The target is a DUF4468 domain-containing protein from *Dyadobacter*, part of a family named for its unknown function, and the binder is a minibinder of 89 residues. Structures and binding effects alike are calculated here; none has been measured.

Target sequence: MSKSILIVVLACMIGTAHAHSTQPAMISKIAYTETVDCGSVSLIDIFRRARLWVSQSAPDNKTLVDDKETGDLVTQGHITITIPRSENNAGGVYKFAYVLSVECANRKYRASLANVEFQDGSGRAVALEAFSQKNENKAAAAELETKLKALLADLQANVKDYKPF

Starting binder sequence: ELEEDEEIELTEEEYEELDRFFNRFIKAGERLILFPLKRGEFEELFKKFLSFLKRRFKSVRVIEDGNRYFIIVYDEEYGRYRVFQFVPQ

Backbone model:
Amino acid sequence: MSKSILIVVLACMIGTAHAHSTQPAMISKIAYTETVDCGSVSLIDIFRRARLWVSQSAPDNKTLVDDKETGDLVTQGHITITIPRSENNAGGVYKFAYVLSVECANRKYRASLANVEFQDGSGRAVALEAFSQKNENKAAAAELETKLKALLADLQANVKDYKPF
Amino acid sequence: ELEEDEEIELTEEEYEELDRFFNRFIKAGERLILFPLKRGEFEELFKKFLSFLKRRFKSVRVIEDGNRYFIIVYDEEYGRYRVFQFVPQ
């Protein structure tokens, strides 16, 4: 009964590792990652700065992992992008979801934005890779890239260049 | 009532298939895994994968946010969290 369903879904979950497959990968790639050297700053202080930044700059993010002992902070966030109507673009409002992971260690952290997806009007998720392949979506994809990179830069400014009190 | 989803049984064959699938991701170093699933398949796979993770790991949490579910495990062998995101298609 459920064995056949499990086998089919497992094949979908493994994705299309074979070169001949046309199905999208079931595993979302890490879209953006960076490792930042914070100098002589402890794991705990780096973590606290990152957590503070989330509460101040992304207060609506859903916290998935908040573990000061391991230095792991993982949140789900959303970005809404509005593309104005123009001669070459009909315009629109585009909603994306992402997962931000911050791995803190003594002296450094690694931040990753992964599982980036477009959320269409029905709530169906479209992987960023598939979304960005369509010409009509290129403006929104470019703006998304800009905003995601800006997000990581803002995190760096608030963790590496943090001013206490 | 949310806890009833955690009690679905796995056959040993199902467990072994999920274990082989999961070990491929561990070897690849994956921390964040997305499962875009058709609505009809969602609950059964989610429940079975959750049961598998609870057998394999001591620390397993489920977070529901809108139409999305996250299963979060702490992998003590590798000293890292792994996050599984389930999204209906």

In its modelled pose, the starting design lays its first helix and its sheet against the target. On helix 1, the binder's L18, F21 and F25 rest against the target's L10, M13 and I27, while E13 forms a salt bridge with K3. In the loop that follows, R31 pairs with the target's D72 and E103, although it also lies near the like-charged R110. Strand 1 covers target residues around M26, S28, V99 and A114. Strands 2 to 4 supply I63, F70 and I72 against L64, Y74 against T70, Y81 against V65, D67 and D72, and R68 in a salt bridge with E117. Each variant below is compared with the reference, meaning the best design up to that point, which at the outset is this starting design.

Were the binder to take on L18F/V87P, the predicted result would be a loss of binding, and the reference is retained. L18 lies on helix 1 and touches the target's L10; as phenylalanine it turns to M13 instead. V87, on strand 4, rests against the target's A125, and proline at that position keeps no steady contact. The pose shifts, and P36 of the binder gains contact with I27. Proline lacks the backbone N–H that strands commonly use, which may be part of the cost, but the two replacements are not separated.

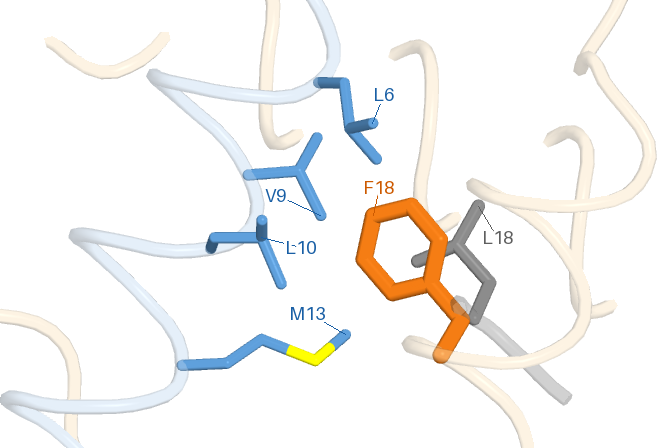
The L18F replacement in the binder, with the old side chain in gray, the new one in orange and the target's L6, V9, L10 and M13 in blue. Throughout, dashed lines are the polar contacts of just the one model drawn; some don't hold up in repeat predictions, and the text doesn't count them.

Introduced into this binder, Y81F is predicted to be a large setback for binding, so the starting design remains the reference. Y81 sits on strand 4, where it lies against the target's V65, D67 and D72 and hydrogen-bonds to D67. Phenylalanine keeps the contacts with V65 and D72 but loses D67 altogether. The likely reason is the missing hydroxyl, without which the ring has no polar group to offer an aspartate. The pose also shifts, and the binder's F25, R31 and L32 give up their packing against I27, E103 and V99, while L18 and L37 pick up L6 and V9.

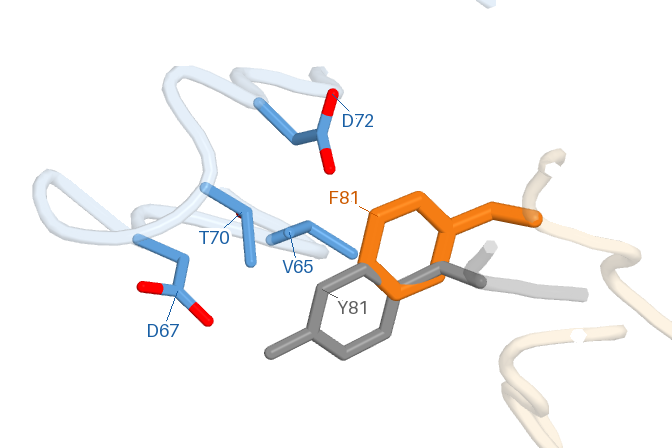
The Y81F replacement in the binder, shown with the target's V65, D67, T70 and D72.

Once F70L is introduced, the binder becomes a much weaker one by prediction, and the reference does not change. F70 is a strand 3 residue whose ring covers the target's L64 and the neighbouring Q76. Leucine only grazes both. It is smaller and not aromatic, so it probably leaves this surface poorly covered. The pose shifts here too: F25, R31 and L32 of the binder lose their packing on I27, E103 and V99, and R80 reaching E103 does not appear to compensate.

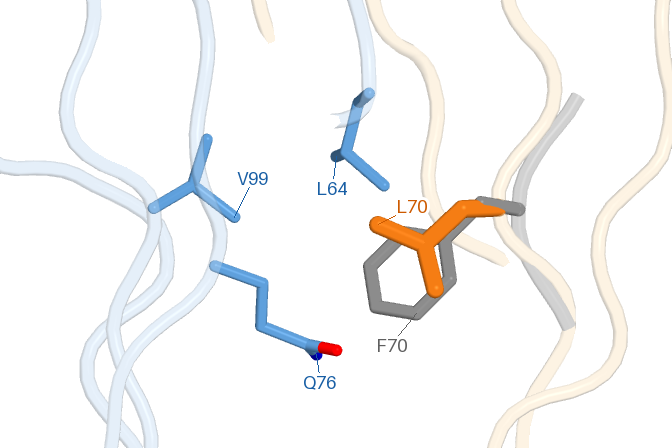
The F70L replacement, with the old binder laid onto the new pose and the target's L64, Q76 and V99 drawn.

Here E14I/I72L is examined. Binding to the target is predicted to be strongly diminished by it, and the variant is not carried forward. E14, on helix 1, lies against the target's L6, and isoleucine does the same. I72, on strand 3, covers L64; leucine covers L64 and reaches V65 as well. The one listed loss is elsewhere, where the binder's R61 no longer hydrogen-bonds to the backbone of L64. That seems a small change beside so large a predicted drop, so the contacts do not fully explain the result, nor do they show which replacement is responsible.

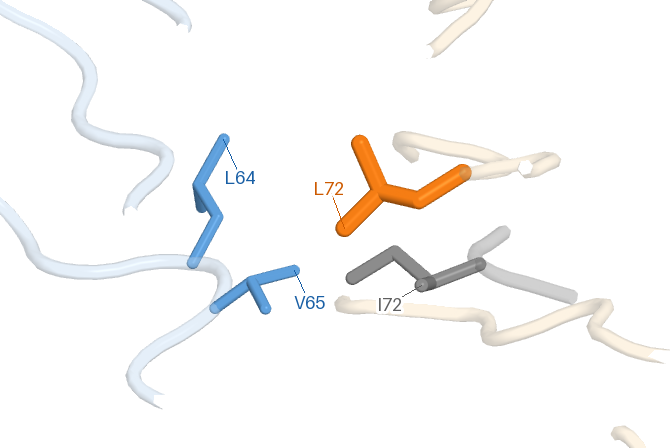
The I72L replacement in the binder, shown with the target's L64 and V65.

F70Y is likely a wash, in the model's estimate, and the starting design stays as the reference. The position is the one that F70L alters, but tyrosine keeps the aromatic ring, still covers the target's L64 and Q76, and adds a hydrogen bond to Q76. Elsewhere the binder's L18 and L32 gain contact with L6 and N115, whereas P36 and V87 let go of M26 and A125. A retained ring plausibly accounts for the contrast with leucine, the new polar contact being offset by losses at other positions.

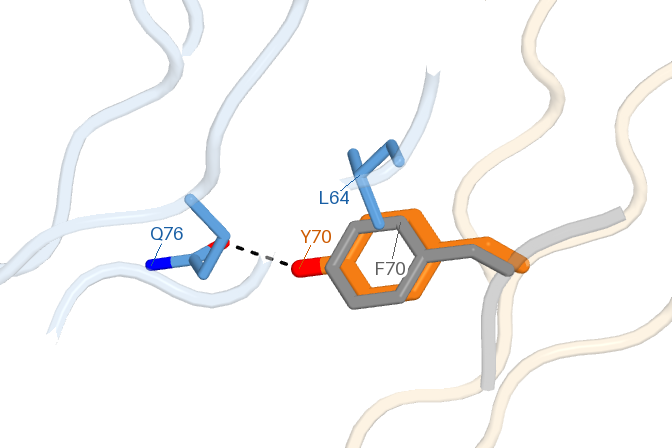
The F70Y replacement in the binder, shown with the target's L64 and Q76.

Per the model, binding after Y74A, relative to the reference, moves sharply downward, and the reference is kept. Y74, on strand 3, rests against the target's T70; alanine has no steady contact with the target. The probable reason is size, since alanine is too small to replace the ring. R31 of the binder also loses its packing and its salt bridge with E103, while E30 gains contact with I27.

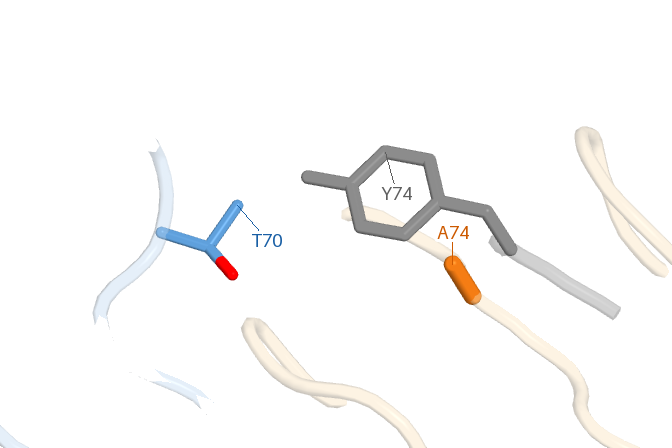
The Y74A replacement in the binder, shown with the target's T70.

Were the binder to take on P36I/E41G, the predicted result would be a large loss of binding, leaving the reference as it is. P36 is on strand 1 and lies against the target's M26; E41 is on helix 2 and has no steady contact. The variant's pose is not predicted with confidence, so its new contacts cannot be read. Glycine tends to loosen helices, which may contribute, but the effects of the two replacements cannot be told apart.

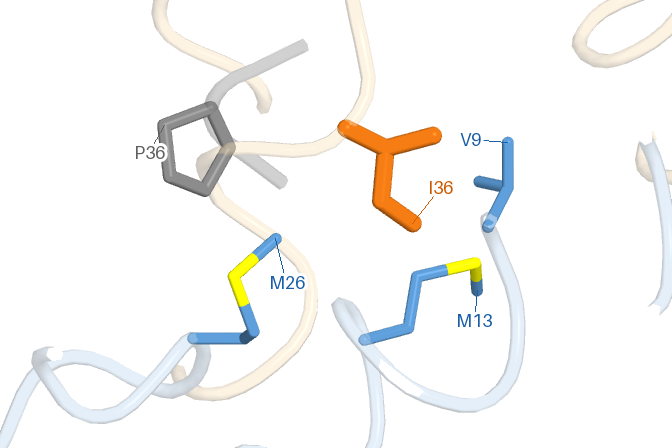
The P36I replacement, with the variant laid onto the earlier design's pose and the target's V9, M13 and M26 drawn.

Introduced into this binder, L34I/V83A is a setback for binding, according to the prediction, and is not adopted. L34, on strand 1, rests against the target's S28, and as isoleucine it moves to I27 and N115. V83, on strand 4, lightly brushes L64, V65 and V74, and alanine gives up even that. The pose shifts, the binder's I72 loses L64, and R68 gains a hydrogen bond to the backbone of G123. Reduced hydrophobic cover over L64 is a reasonable explanation, though the pair is tested only together.

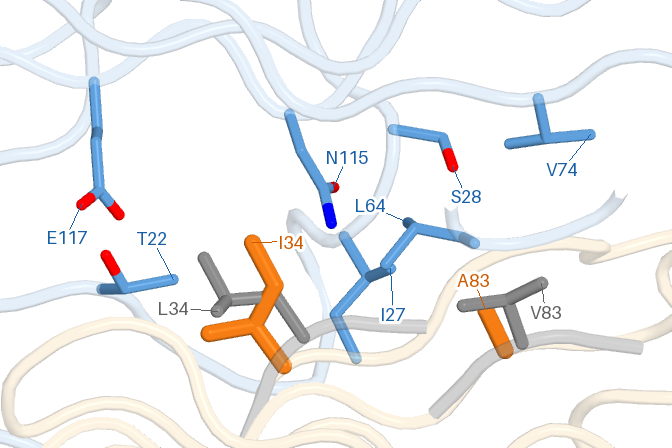
The L34I and V83A replacements in the binder, shown with the target's T22, I27, S28, L64, V74, N115 and E117.

Once E14N/E64R is introduced, the binder becomes neither a tighter nor a weaker binder by prediction, and the reference stands. On helix 1, asparagine at position 14 loses the contact that E14 has with the target's L6. On strand 2, position 64 has only a slight contact with K62, whether glutamate or arginine. F25 of the binder also withdraws from I27. The flat outcome suggests that neither original side chain contributes much, although opposing effects could cancel.

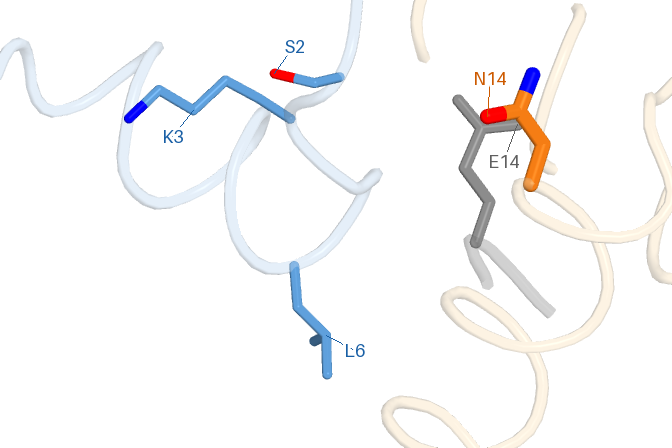
The E14N replacement in the binder, shown with the target's S2, K3 and L6.

Here I63L/R68E is examined. Binding to the target is predicted to be diminished by it, and the starting design is still the reference. I63, on strand 2, covers the target's L64, and leucine does likewise. R68, on strand 3, has a salt bridge with E117; glutamate pairs with K62 instead, in a pose that differs from the reference. An acidic side chain cannot form a salt bridge with the acidic E117, which is the likelier source of the loss, though the pairing with I63L prevents a firm assignment.

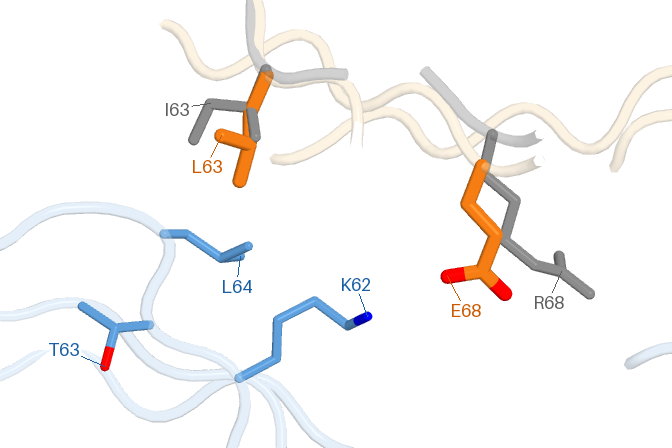
The R68E and I63L replacements, with the old binder laid onto the new pose and the target's K62, T63 and L64 drawn.

R24L is likely a wash, as far as the model can tell, and does not displace the reference. R24, on helix 1, has only a glancing contact with the target's I14, and leucine has none that is steady. The binder's R31 loses its packing and salt bridge with E103, and P36 loses M26. The same loss at R31 accompanies Y74A, so it is unlikely to explain that variant's large predicted drop by itself.

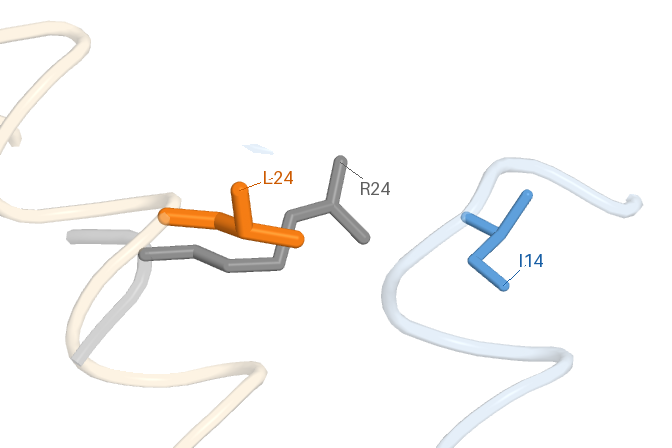
The R24L replacement in the binder, shown with the target's I14.

Per the model, binding after L37I/R39E, relative to the reference, moves upward, and this variant becomes the new reference. L37 is on strand 1 and R39 at helix 2, and neither has a steady contact with the target before or after replacement. The one listed gain is a hydrogen bond from the binder's R68 to the backbone of G123. This may help, but the contacts do not show how the replacements bring it about, or which of them matters.

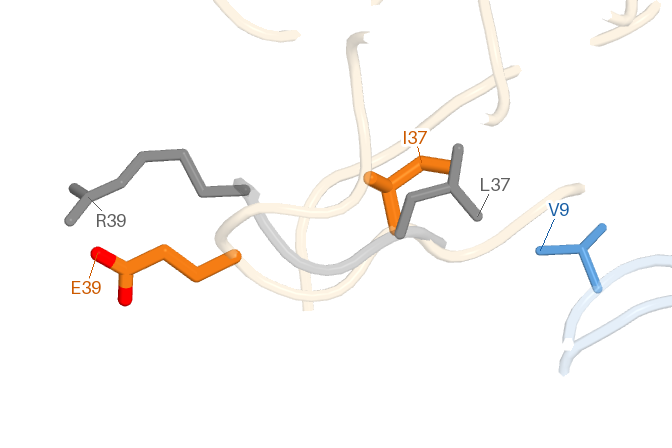
The L37I and R39E replacements in the binder, shown with the target's V9.

Were the binder to take on L18V/P88L, the result would be no predicted change in binding, so the reference with I37 and E39 is kept. In that reference L18 touches the target's L6 and L10 only lightly, and valine sits more firmly against both. P88, on strand 4, shares a backbone-to-backbone hydrogen bond with A125, which leucine loses. The pose shifts: F49 and Q89 of the binder gain L10 and the backbone of A125, while R31 loses its packing on E103, and N67 and R68 lose the backbone of G123. Gains and losses appear roughly to balance.

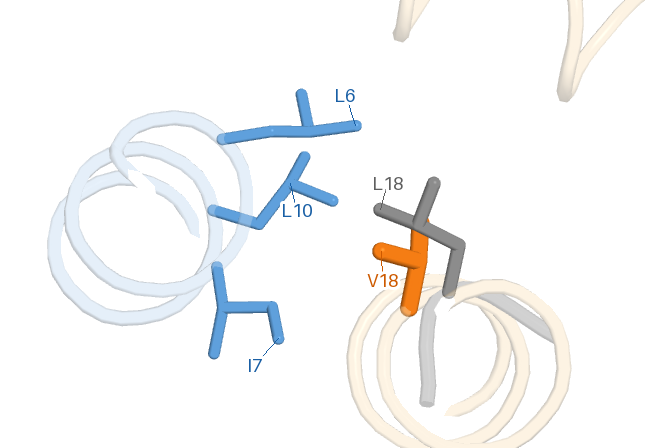
The L18V replacement in the binder, shown with the target's L6, I7 and L10.

Introduced into this binder, F21L/Q85E is predicted to be a neutral change for binding, and the reference is unaltered. F21, on helix 1, rests against the target's M13, and leucine turns to I14. Q85, on strand 4, hydrogen-bonds to N115; glutamate keeps that bond and adds one to Q76, but its charge lies close to that of E117. The binder's E14 and E17 gain I7, and E39 forms a salt bridge with R124, while P36 loses M26 and R68 loses the backbone of G123. Repulsion from E117 may cancel part of what is gained.

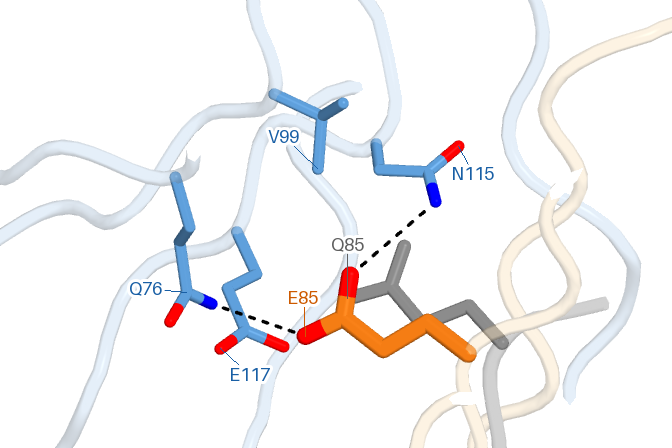
The Q85E replacement in the binder, shown with the target's Q76, V99, N115 and E117.

Once F70Y is introduced into the current reference, the binder becomes a weaker one by prediction, and the variant is set aside. Tyrosine again covers the target's L64 and Q76, but in this background no hydrogen bond to Q76 appears. The pose shifts, and R68 of the binder loses its bond to the backbone of G123. The added hydroxyl thus seems to bring no dependable return here, and the effect of this replacement depends on its surroundings.

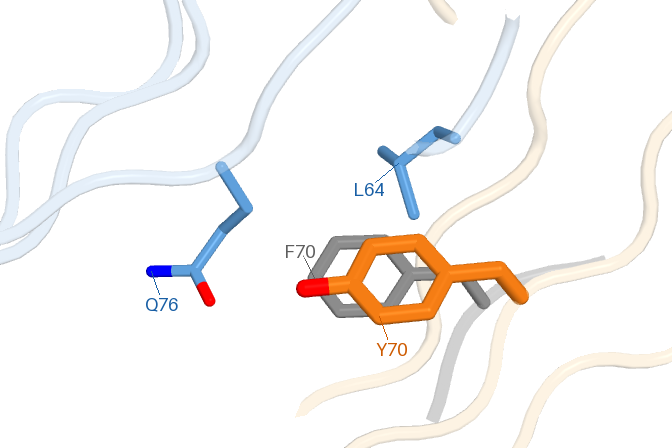
The F70Y replacement in the later reference, shown with the target's L64 and Q76.

Here E30I is examined. Binding to the target is enhanced by it, according to the prediction, and the variant becomes the reference. E30 lies in the loop after helix 1 and has little more than a passing contact with the target's S28; isoleucine settles against K29. The binder's F21 and I72 gain P24 and V65, while L32 loses V99. A hydrophobic side chain can pack along the carbon chain of a lysine, which plausibly makes better use of this position. As a single replacement, it can be credited with the predicted gain.

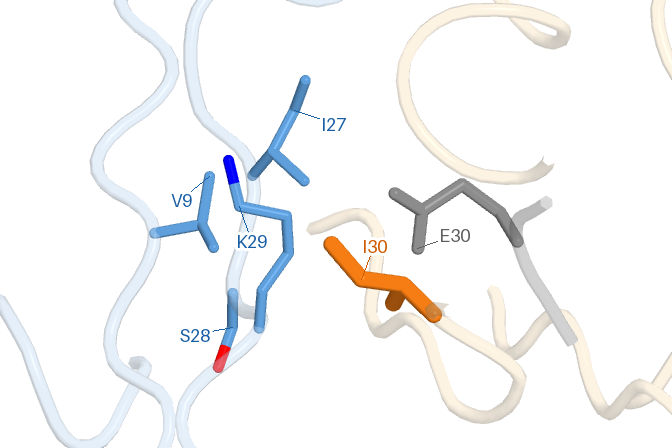
The E30I replacement in the binder, shown with the target's V9, I27, S28 and K29.

R68Y/P88F is likely a large setback, in the model's estimate, and the reference remains the variant with I30. In that reference R68 has both its salt bridge with the target's E117 and its hydrogen bond to the backbone of G123. Tyrosine touches A97 and E117 and hydrogen-bonds to E117, but it carries no positive charge to pair with that residue. At position 88, phenylalanine only skims A125 in place of proline's backbone hydrogen bond. The pose shifts, the binder's E17, L18 and F21 lose contacts with T22 and Q23, and R31 comes near the like-charged R110, although L32 gains V99 and N115. The two replacements are not separated.

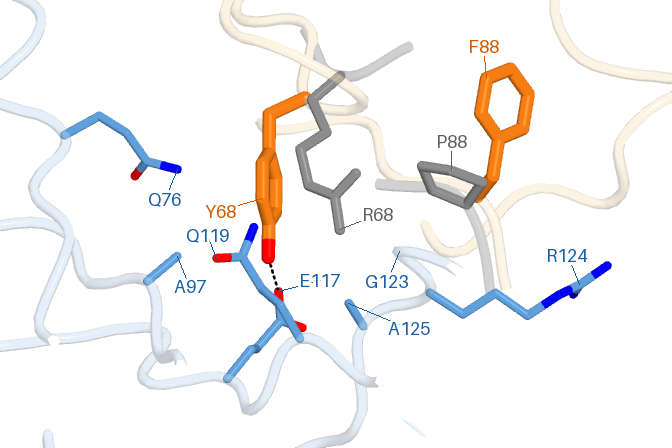
The R68Y and P88F replacements in the binder, shown with the target's Q76, A97, E117, Q119, G123, R124 and A125.

The best design is therefore the starting sequence with E30I/L37I/R39E, and it is predicted to bind far better than the start.

Best binder sequence: ELEEDEEIELTEEEYEELDRFFNRFIKAGIRLILFPIKEGEFEELFKKFLSFLKRRFKSVRVIEDGNRYFIIVYDEEYGRYRVFQFVPQ

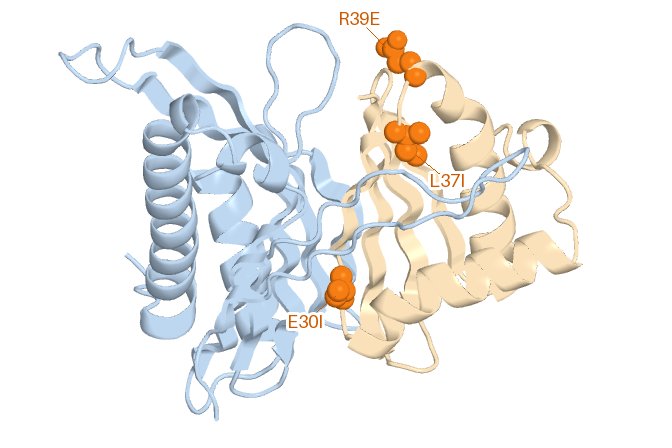
The whole complex of the best design, with the target in pale blue, the binder in pale orange and the side chains that differ from the start as orange spheres.

Taken together, the predictions favor a binder that covers the target's L64, V65, T70 and Q76 with well-filled strands. Position 70 calls for an aromatic side chain: leucine is predicted to be far worse, and tyrosine ranges from neutral to worse, so phenylalanine is the safer choice. Position 74 needs more bulk than alanine, and position 81 needs a tyrosine that can both cover V65 and hydrogen-bond to D67. Beside the acidic E117, arginine is favored at position 68; glutamate and tyrosine both accompany predicted losses, though each arrives with a second replacement. Around the target's loop from T22 to K29, the best design presents mainly hydrophobic side chains, F21, F25, I30, F35 and P36, and isoleucine at position 30 has the clearest support. E39 forms a salt bridge with the target's R124 in the best design, which suits an acidic residue there, but its benefit is not isolated from that of I37. Position 24 tolerates leucine, and positions 14 and 64 tolerate a joint change to asparagine and arginine, so they appear less critical. What the predictions advise against is trimming the aromatic residues of strands 3 and 4, removing the hydroxyl at position 81 and, more tentatively, placing negative charge opposite E117 or proline at position 87.